# Sequence changes in a nanobody directed at a DUF1059 domain-containing protein

The target is a DUF1059 domain-containing protein from a Deltaproteobacteria bacterium.

Target sequence: MMVKFLVSCRACQRPVMLTARISDPELAELREHLRTAHPAMRLPPSPGVEETLQYFRVEPESGLHEAA

Starting nanobody, numbered sequentially along the chain: QVQLVESGGGSVQAGGSLRLSCAASGRTISNYLVAWFRQAPGKERENVAVIIVSDGSAYYAESVKGRFTISRDNAKNTVYLQMNSLKPEDTAVYYCAAEEWDDGSTATLSYLRYWGQGTQVTVSS

All structures, and the effect of every sequence change, come from computational prediction rather than measurement.

1. Following I52G, S57H, W101Q and A107V, the complex with the target is predicted to be less stable. The binder's Ile52 and Trp101 both lie against target Leu18, and Trp101 also meets Lys4, but glycine and glutamine give up most of this contact. Binder positions 57 and 107 keep their partners, while the pose shifts and binder Tyr59 leaves target Lys4 and Leu18. Reduced nonpolar cover around Leu18 is a plausible cause, although no substitution is tested alone. The starting design is retained.

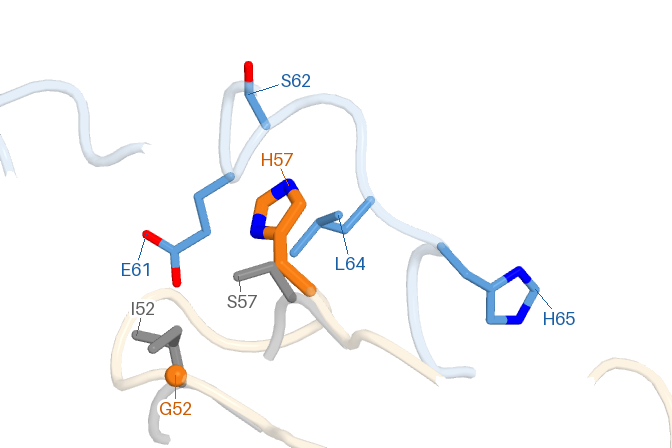
S57H and I52G near target Glu61, Ser62, Leu64 and His65, with the old binder laid onto the new pose, old side chains in gray, new ones in orange and target residues in blue. Only one of the repeated predictions is pictured each time, with dashes for its possible hydrogen bonds; some don't hold up in repeat predictions, and the text doesn't count them.

2. Applied to the starting design, T108I is predicted to favor binding. In the binder's CDR3, Thr108 hydrogen-bonds to Glu29 on a target helix. Isoleucine cannot make that bond, but it still rests against Glu29 and also reaches Met17 on a target strand. Covering the hydrophobic methionine seems to be worth more than a polar interaction for which water competes. The substitution is carried forward.

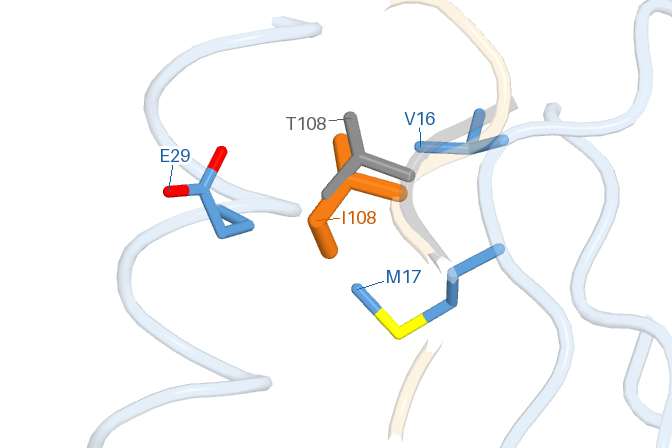
T108I with target Val16, Met17 and Glu29.

3. The next step evaluates S57E, and the resulting nanobody is expected to bind about as tightly as the best design so far. Ser57 in the binder's CDR2 sits against target Glu61, so glutamate brings like charges together. Binder Ala58 and Tyr60 also lose their contacts with target Ser62, and binder Tyr59 parts from target Pro60. These changes look unfavorable and do not explain the neutral result. Serine stays.

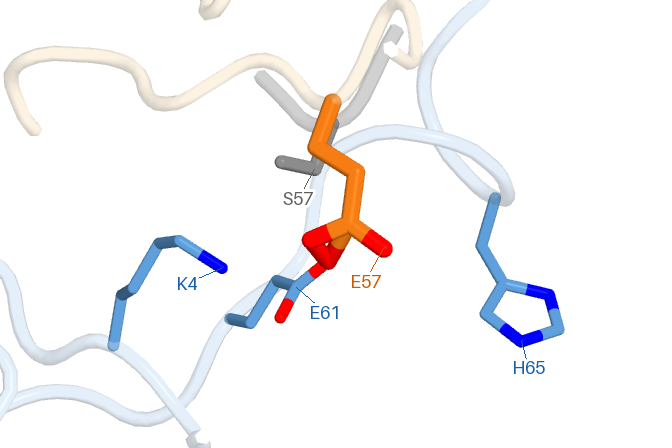
S57E with target Lys4, Glu61 and His65.

4. Following A58Q, Y59R, G104N and L109Y, the modelled complex is far less stable. Beforehand, binder Tyr59 lies across target Lys4, Leu6, Leu18, Pro60 and Glu61, and binder Leu109 covers target Pro15, Val16 and Met17. The binder's Ala58 and Gly104 contribute backbone hydrogen bonds. The variant cannot be placed reliably on the target, so its contacts are unknown. A charge at 59 or a bulky ring at 109 could disturb largely nonpolar packing, but the effects cannot be separated. All four substitutions are discarded.

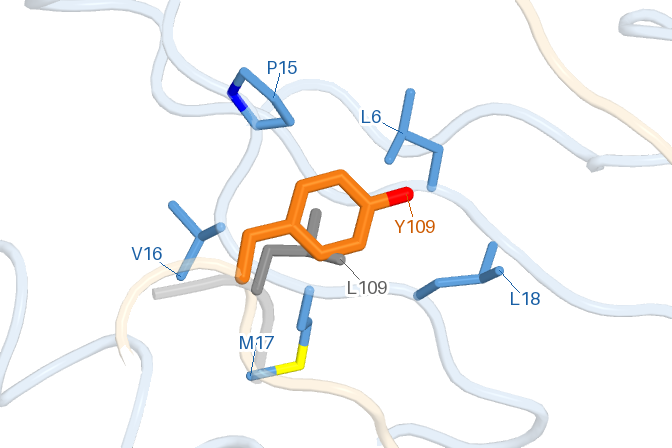
L109Y with target Leu6, Pro15, Val16, Met17 and Leu18.

5. Applied to the best design so far, D55H disfavors binding in the prediction. The binder's Asp55, in CDR2, has no consistent partner, whereas histidine reaches target Met1. Elsewhere, binder Thr106 stops packing against target Glu26. A contact with the possibly mobile end of a chain may be worth little, but the contacts give no clear reason for the decline. Aspartate is retained.

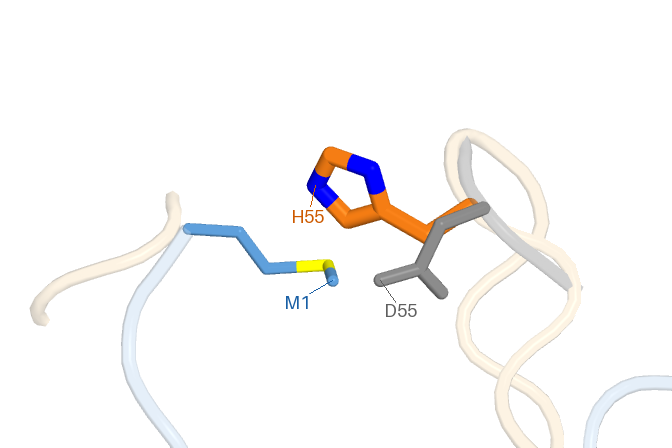
D55H with target Met1.

6. The substitution under evaluation is Y59Q, and the result is a far looser predicted binder than the best design so far. The ring of CDR2 residue Tyr59 spans the target's strand residues Leu6 and Leu18 and loop residues Lys4, Pro60 and Glu61. Glutamine is smaller, more polar and more flexible, and with it no dependable pose emerges. Because this change is made alone, it marks Tyr59 as a likely anchor and suggests that its loss could have sufficed to spoil step 4. Tyrosine stays.

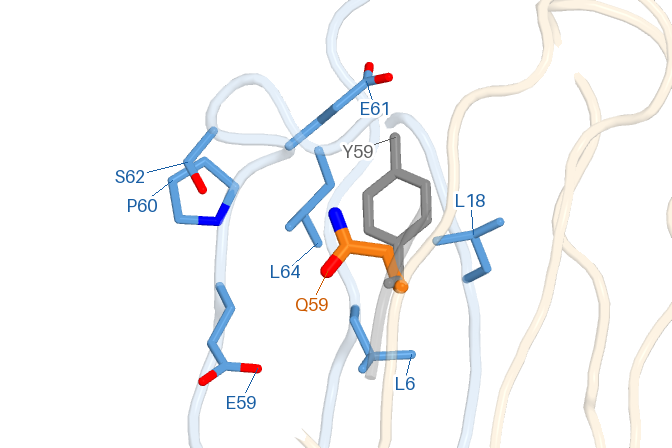
Y59Q with target Leu6, Leu18, Glu59, Pro60, Glu61, Ser62 and Leu64.

7. Following A58T, the complex is computed to be about equally stable. Binder Ala58, in CDR2, uses its backbone to hydrogen-bond with target Glu61 and Ser62. Threonine preserves these bonds, although binder Tyr60 no longer rests on Ser62. A position that works through its main chain can plausibly accept a modestly larger side chain without profiting from it. The substitution is not adopted.

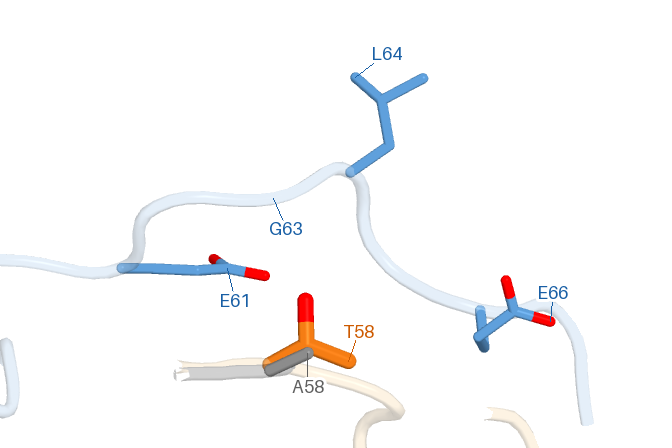
A58T with target Glu61, Gly63, Leu64 and Glu66.

8. Applied together, L33F, A58V, Y59F and T106S are predicted to disfavor binding strongly. In the binder, Phe33 of CDR1 makes fuller contact with target Leu18, and Phe59 keeps the tyrosine's partners while adding target Phe5. However, binder Val58 lacks the backbone bond to target Glu61, and binder Ser106, though still bonded to target Glu26, loses the packing against Met17 and the hydrogen bond to Thr19. These losses, or the missing tyrosine hydroxyl, may outweigh the added aromatic contact. The set is dropped with no single cause established.

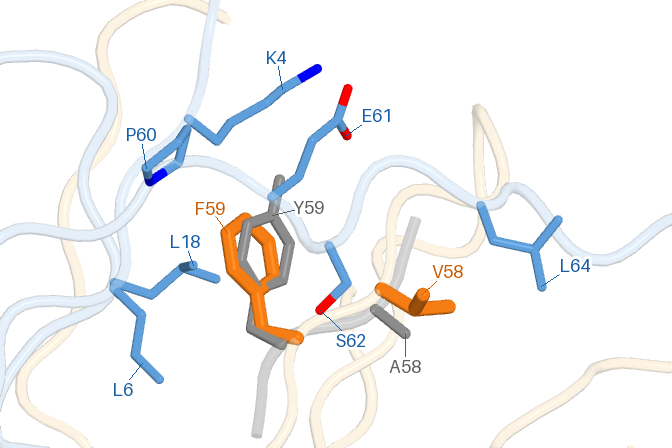
Y59F and A58V with target Lys4, Leu6, Leu18, Pro60, Glu61, Ser62 and Leu64.

9. This step evaluates I52V, D55H, S57E and Y111K, and the resulting nanobody is predicted to bind more tightly than the best design so far. Where the binder's CDR3 residue Tyr111 only grazes target Glu29, lysine forms salt bridges with Glu29 and Glu32 on the helix. Binder Glu57 pairs with target Lys4 despite remaining near Glu61, binder His55 meets target Met1, and binder Val52 retains only slight contact with target Leu18. Since S57E alone is neutral and D55H alone is unfavorable, Lys111 is an attractive explanation, but the substitutions may depend on one another. All four are carried forward.

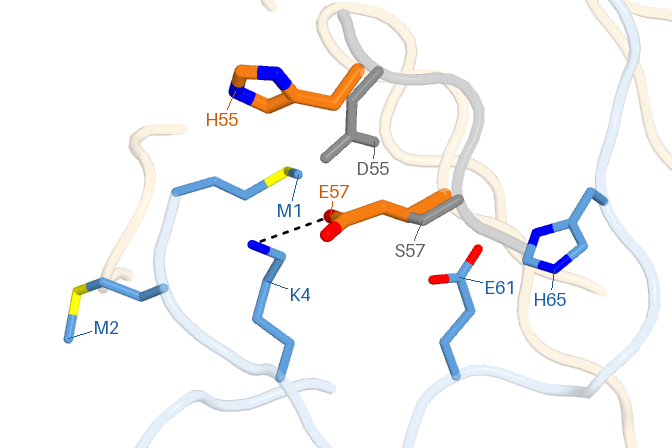
S57E and D55H with target Met1, Met2, Lys4, Glu61 and His65.

10. Following D103R, the predicted complex is less stable. Asp103 in the binder's CDR3 holds the target's N-terminal segment, touching Met1 and Met2, hydrogen-bonding to the Met2 backbone and forming a salt bridge with Lys4. Arginine loses these interactions and places a positive charge beside that lysine. The exchange of attraction for repulsion probably contributes to the decline, and aspartate is kept.

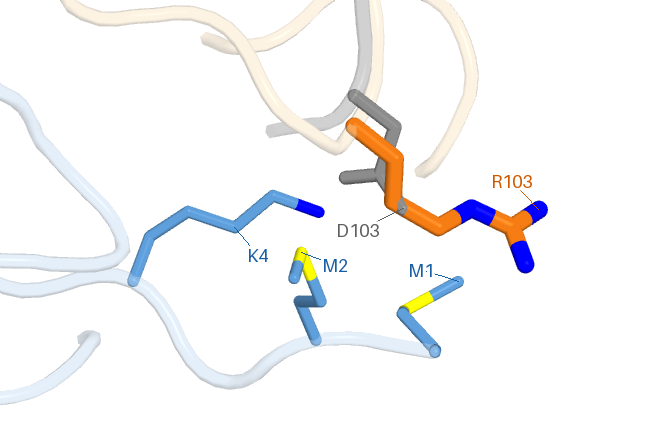
D103R with target Met1, Met2 and Lys4.

11. Applied to the best design so far, W101Y favors binding in the model. The binder's CDR3 tryptophan lies against target Lys4 and Leu18, whereas tyrosine keeps only the Lys4 contact. The smaller aromatic side chain may fit more comfortably along the lysine's aliphatic stem, but the contacts alone do not account for the gain. Tyr101 is carried forward.

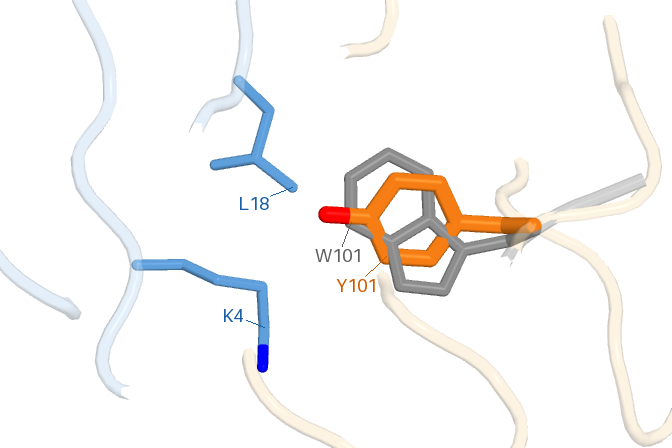
W101Y with target Lys4 and Leu18.

12. Next to be evaluated is I108R, and the variant is expected to bind far more loosely than the best design so far. Arginine gains a salt bridge with target Glu29 but abandons the isoleucine's contact with Met17. Binder Leu33 and Asp103 also lose their packing against target Leu18 and Met1, respectively. Together with step 2, this suggests that position 108 serves best by covering the methionine, particularly as binder Lys111 already offers Glu29 a positive partner. Isoleucine stays.

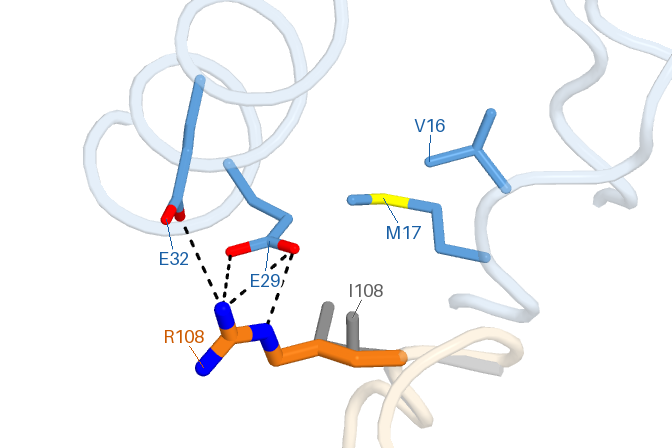
I108R with target Val16, Met17, Glu29 and Glu32.

13. Following Y101W, G104P, S105E and A107Y, all in CDR3, the complex is predicted to be far less stable. Binder Glu105, replacing a lightly engaged serine, forms a salt bridge with target Arg21, and binder Tyr107 adds packing against target Lys4 and Leu18. Yet the binder moves on the target, its residue 101 loses steady contact, and the backbone bond from its residue 104 switches from target Arg21 to Lys4. Replacing flexible glycine with proline and small alanine with tyrosine may reshape the loop at a cost the new contacts cannot repay. None of the changes is kept.

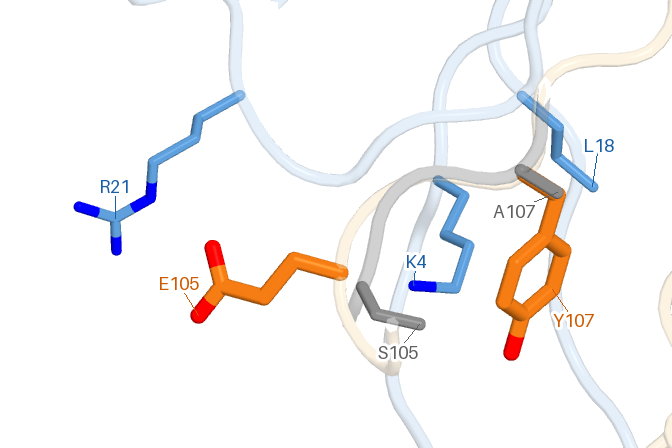
S105E and A107Y with target Lys4, Leu18 and Arg21.

14. Applied to the best design so far, E57Q, A58F, G104S and K111Q strongly disfavor predicted binding. The glutamines remove the salt bridges from binder position 57 to target Lys4 and from binder position 111 to target Glu29 and Glu32. Binder Ser104 lacks the glycine's backbone bond to target Arg21. Binder Phe58 gains contact along target Ser62 to His65, but apparently cannot compensate. The result is consistent with a role for charge pairing without isolating it, and the set is rejected.

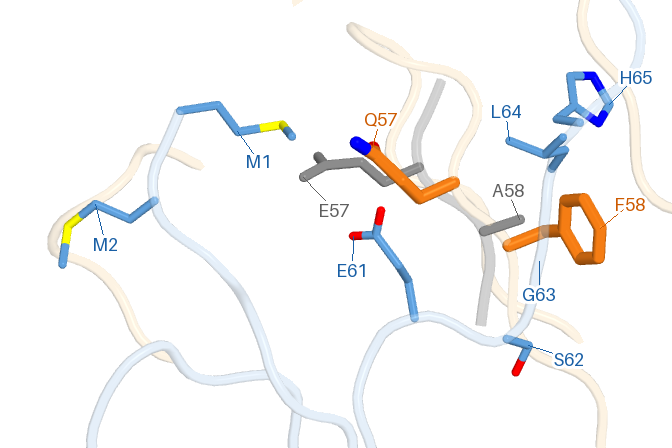
E57Q and A58F with target Met1, Met2 and Glu61 through His65.

15. The step evaluating G56D yields a nanobody modelled to bind about as tightly as the best design so far. Gly56 in the binder's CDR2 only brushes target Glu61, and aspartate makes similarly marginal contact with target His65. The position appears to lie at the rim of the interface, where an added charge can remain solvated. Glycine is retained.

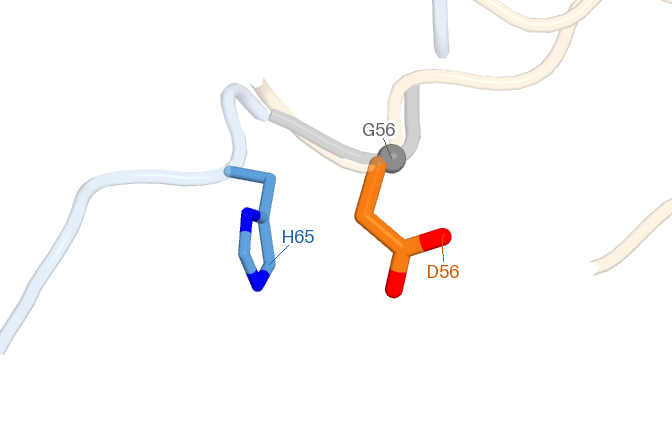
G56D with target His65.

16. Following L109W, the computed complex is far less stable. Like leucine, tryptophan at this CDR3 position covers target Pro15, Val16 and Met17 and pairs with the Val16 backbone, and it extends further to Leu6 and Leu18. Meanwhile, binder Leu33 loses target Leu18, and binder Glu57 loses both target Met1 and its salt bridge with Lys4. The large ring may crowd the center of the interface and displace interactions around it. Leucine is kept.

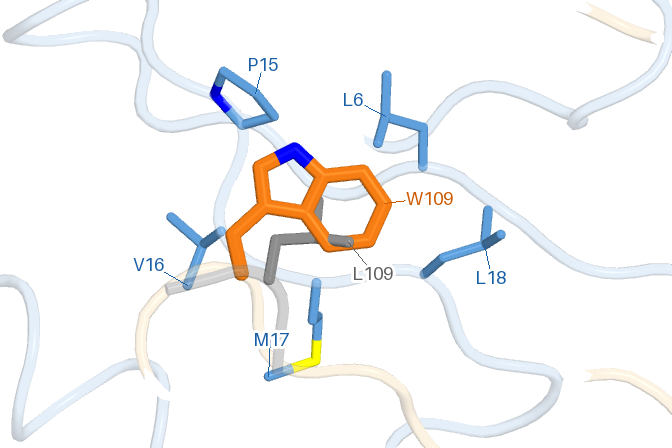
L109W with target Leu6, Pro15, Val16, Met17 and Leu18.

The best design overall emerges from step 11 and carries I52V, D55H, S57E, W101Y, T108I and Y111K. Its interface is modelled with confidence, and it is predicted to bind far better than the starting nanobody.

Final sequence: QVQLVESGGGSVQAGGSLRLSCAASGRTISNYLVAWFRQAPGKERENVAVIVVSHGEAYYAESVKGRFTISRDNAKNTVYLQMNSLKPEDTAVYYCAAEEYDDGSTAILSKLRYWGQGTQVTVSS

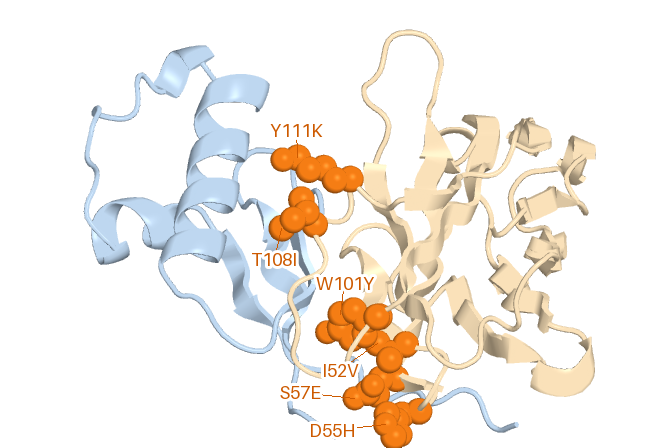
The whole final complex, with the target in pale blue, the binder in pale orange and side chains that differ from the start as orange spheres.

Against this target, the predictions favor a closely fitted nonpolar center. Binder Tyr59 supplies an aromatic ring over target Leu6, Leu18 and Pro60, while binder Ile108 and Leu109 supply medium-sized aliphatic side chains around target Met17. The backbones of binder Ala107 and Leu109 pair with the target strand at Leu18 and Val16. Tyrosine is preferred to tryptophan at binder position 101. The binder's Gly104, Thr106 and Ala107 also seem worth preserving, although they are changed only in combinations.

Around that center, the predictions favor complementary charges: binder Asp103 beside target Lys4 and, on evidence from grouped substitutions, binder Glu57 beside the same lysine and binder Lys111 facing target Glu29 and Glu32. They disfavor glutamine at binder position 59, arginine at 103 or 108, and tryptophan at 109. An extra salt bridge or a larger ring is not expected to help when it comes at the expense of the existing fit.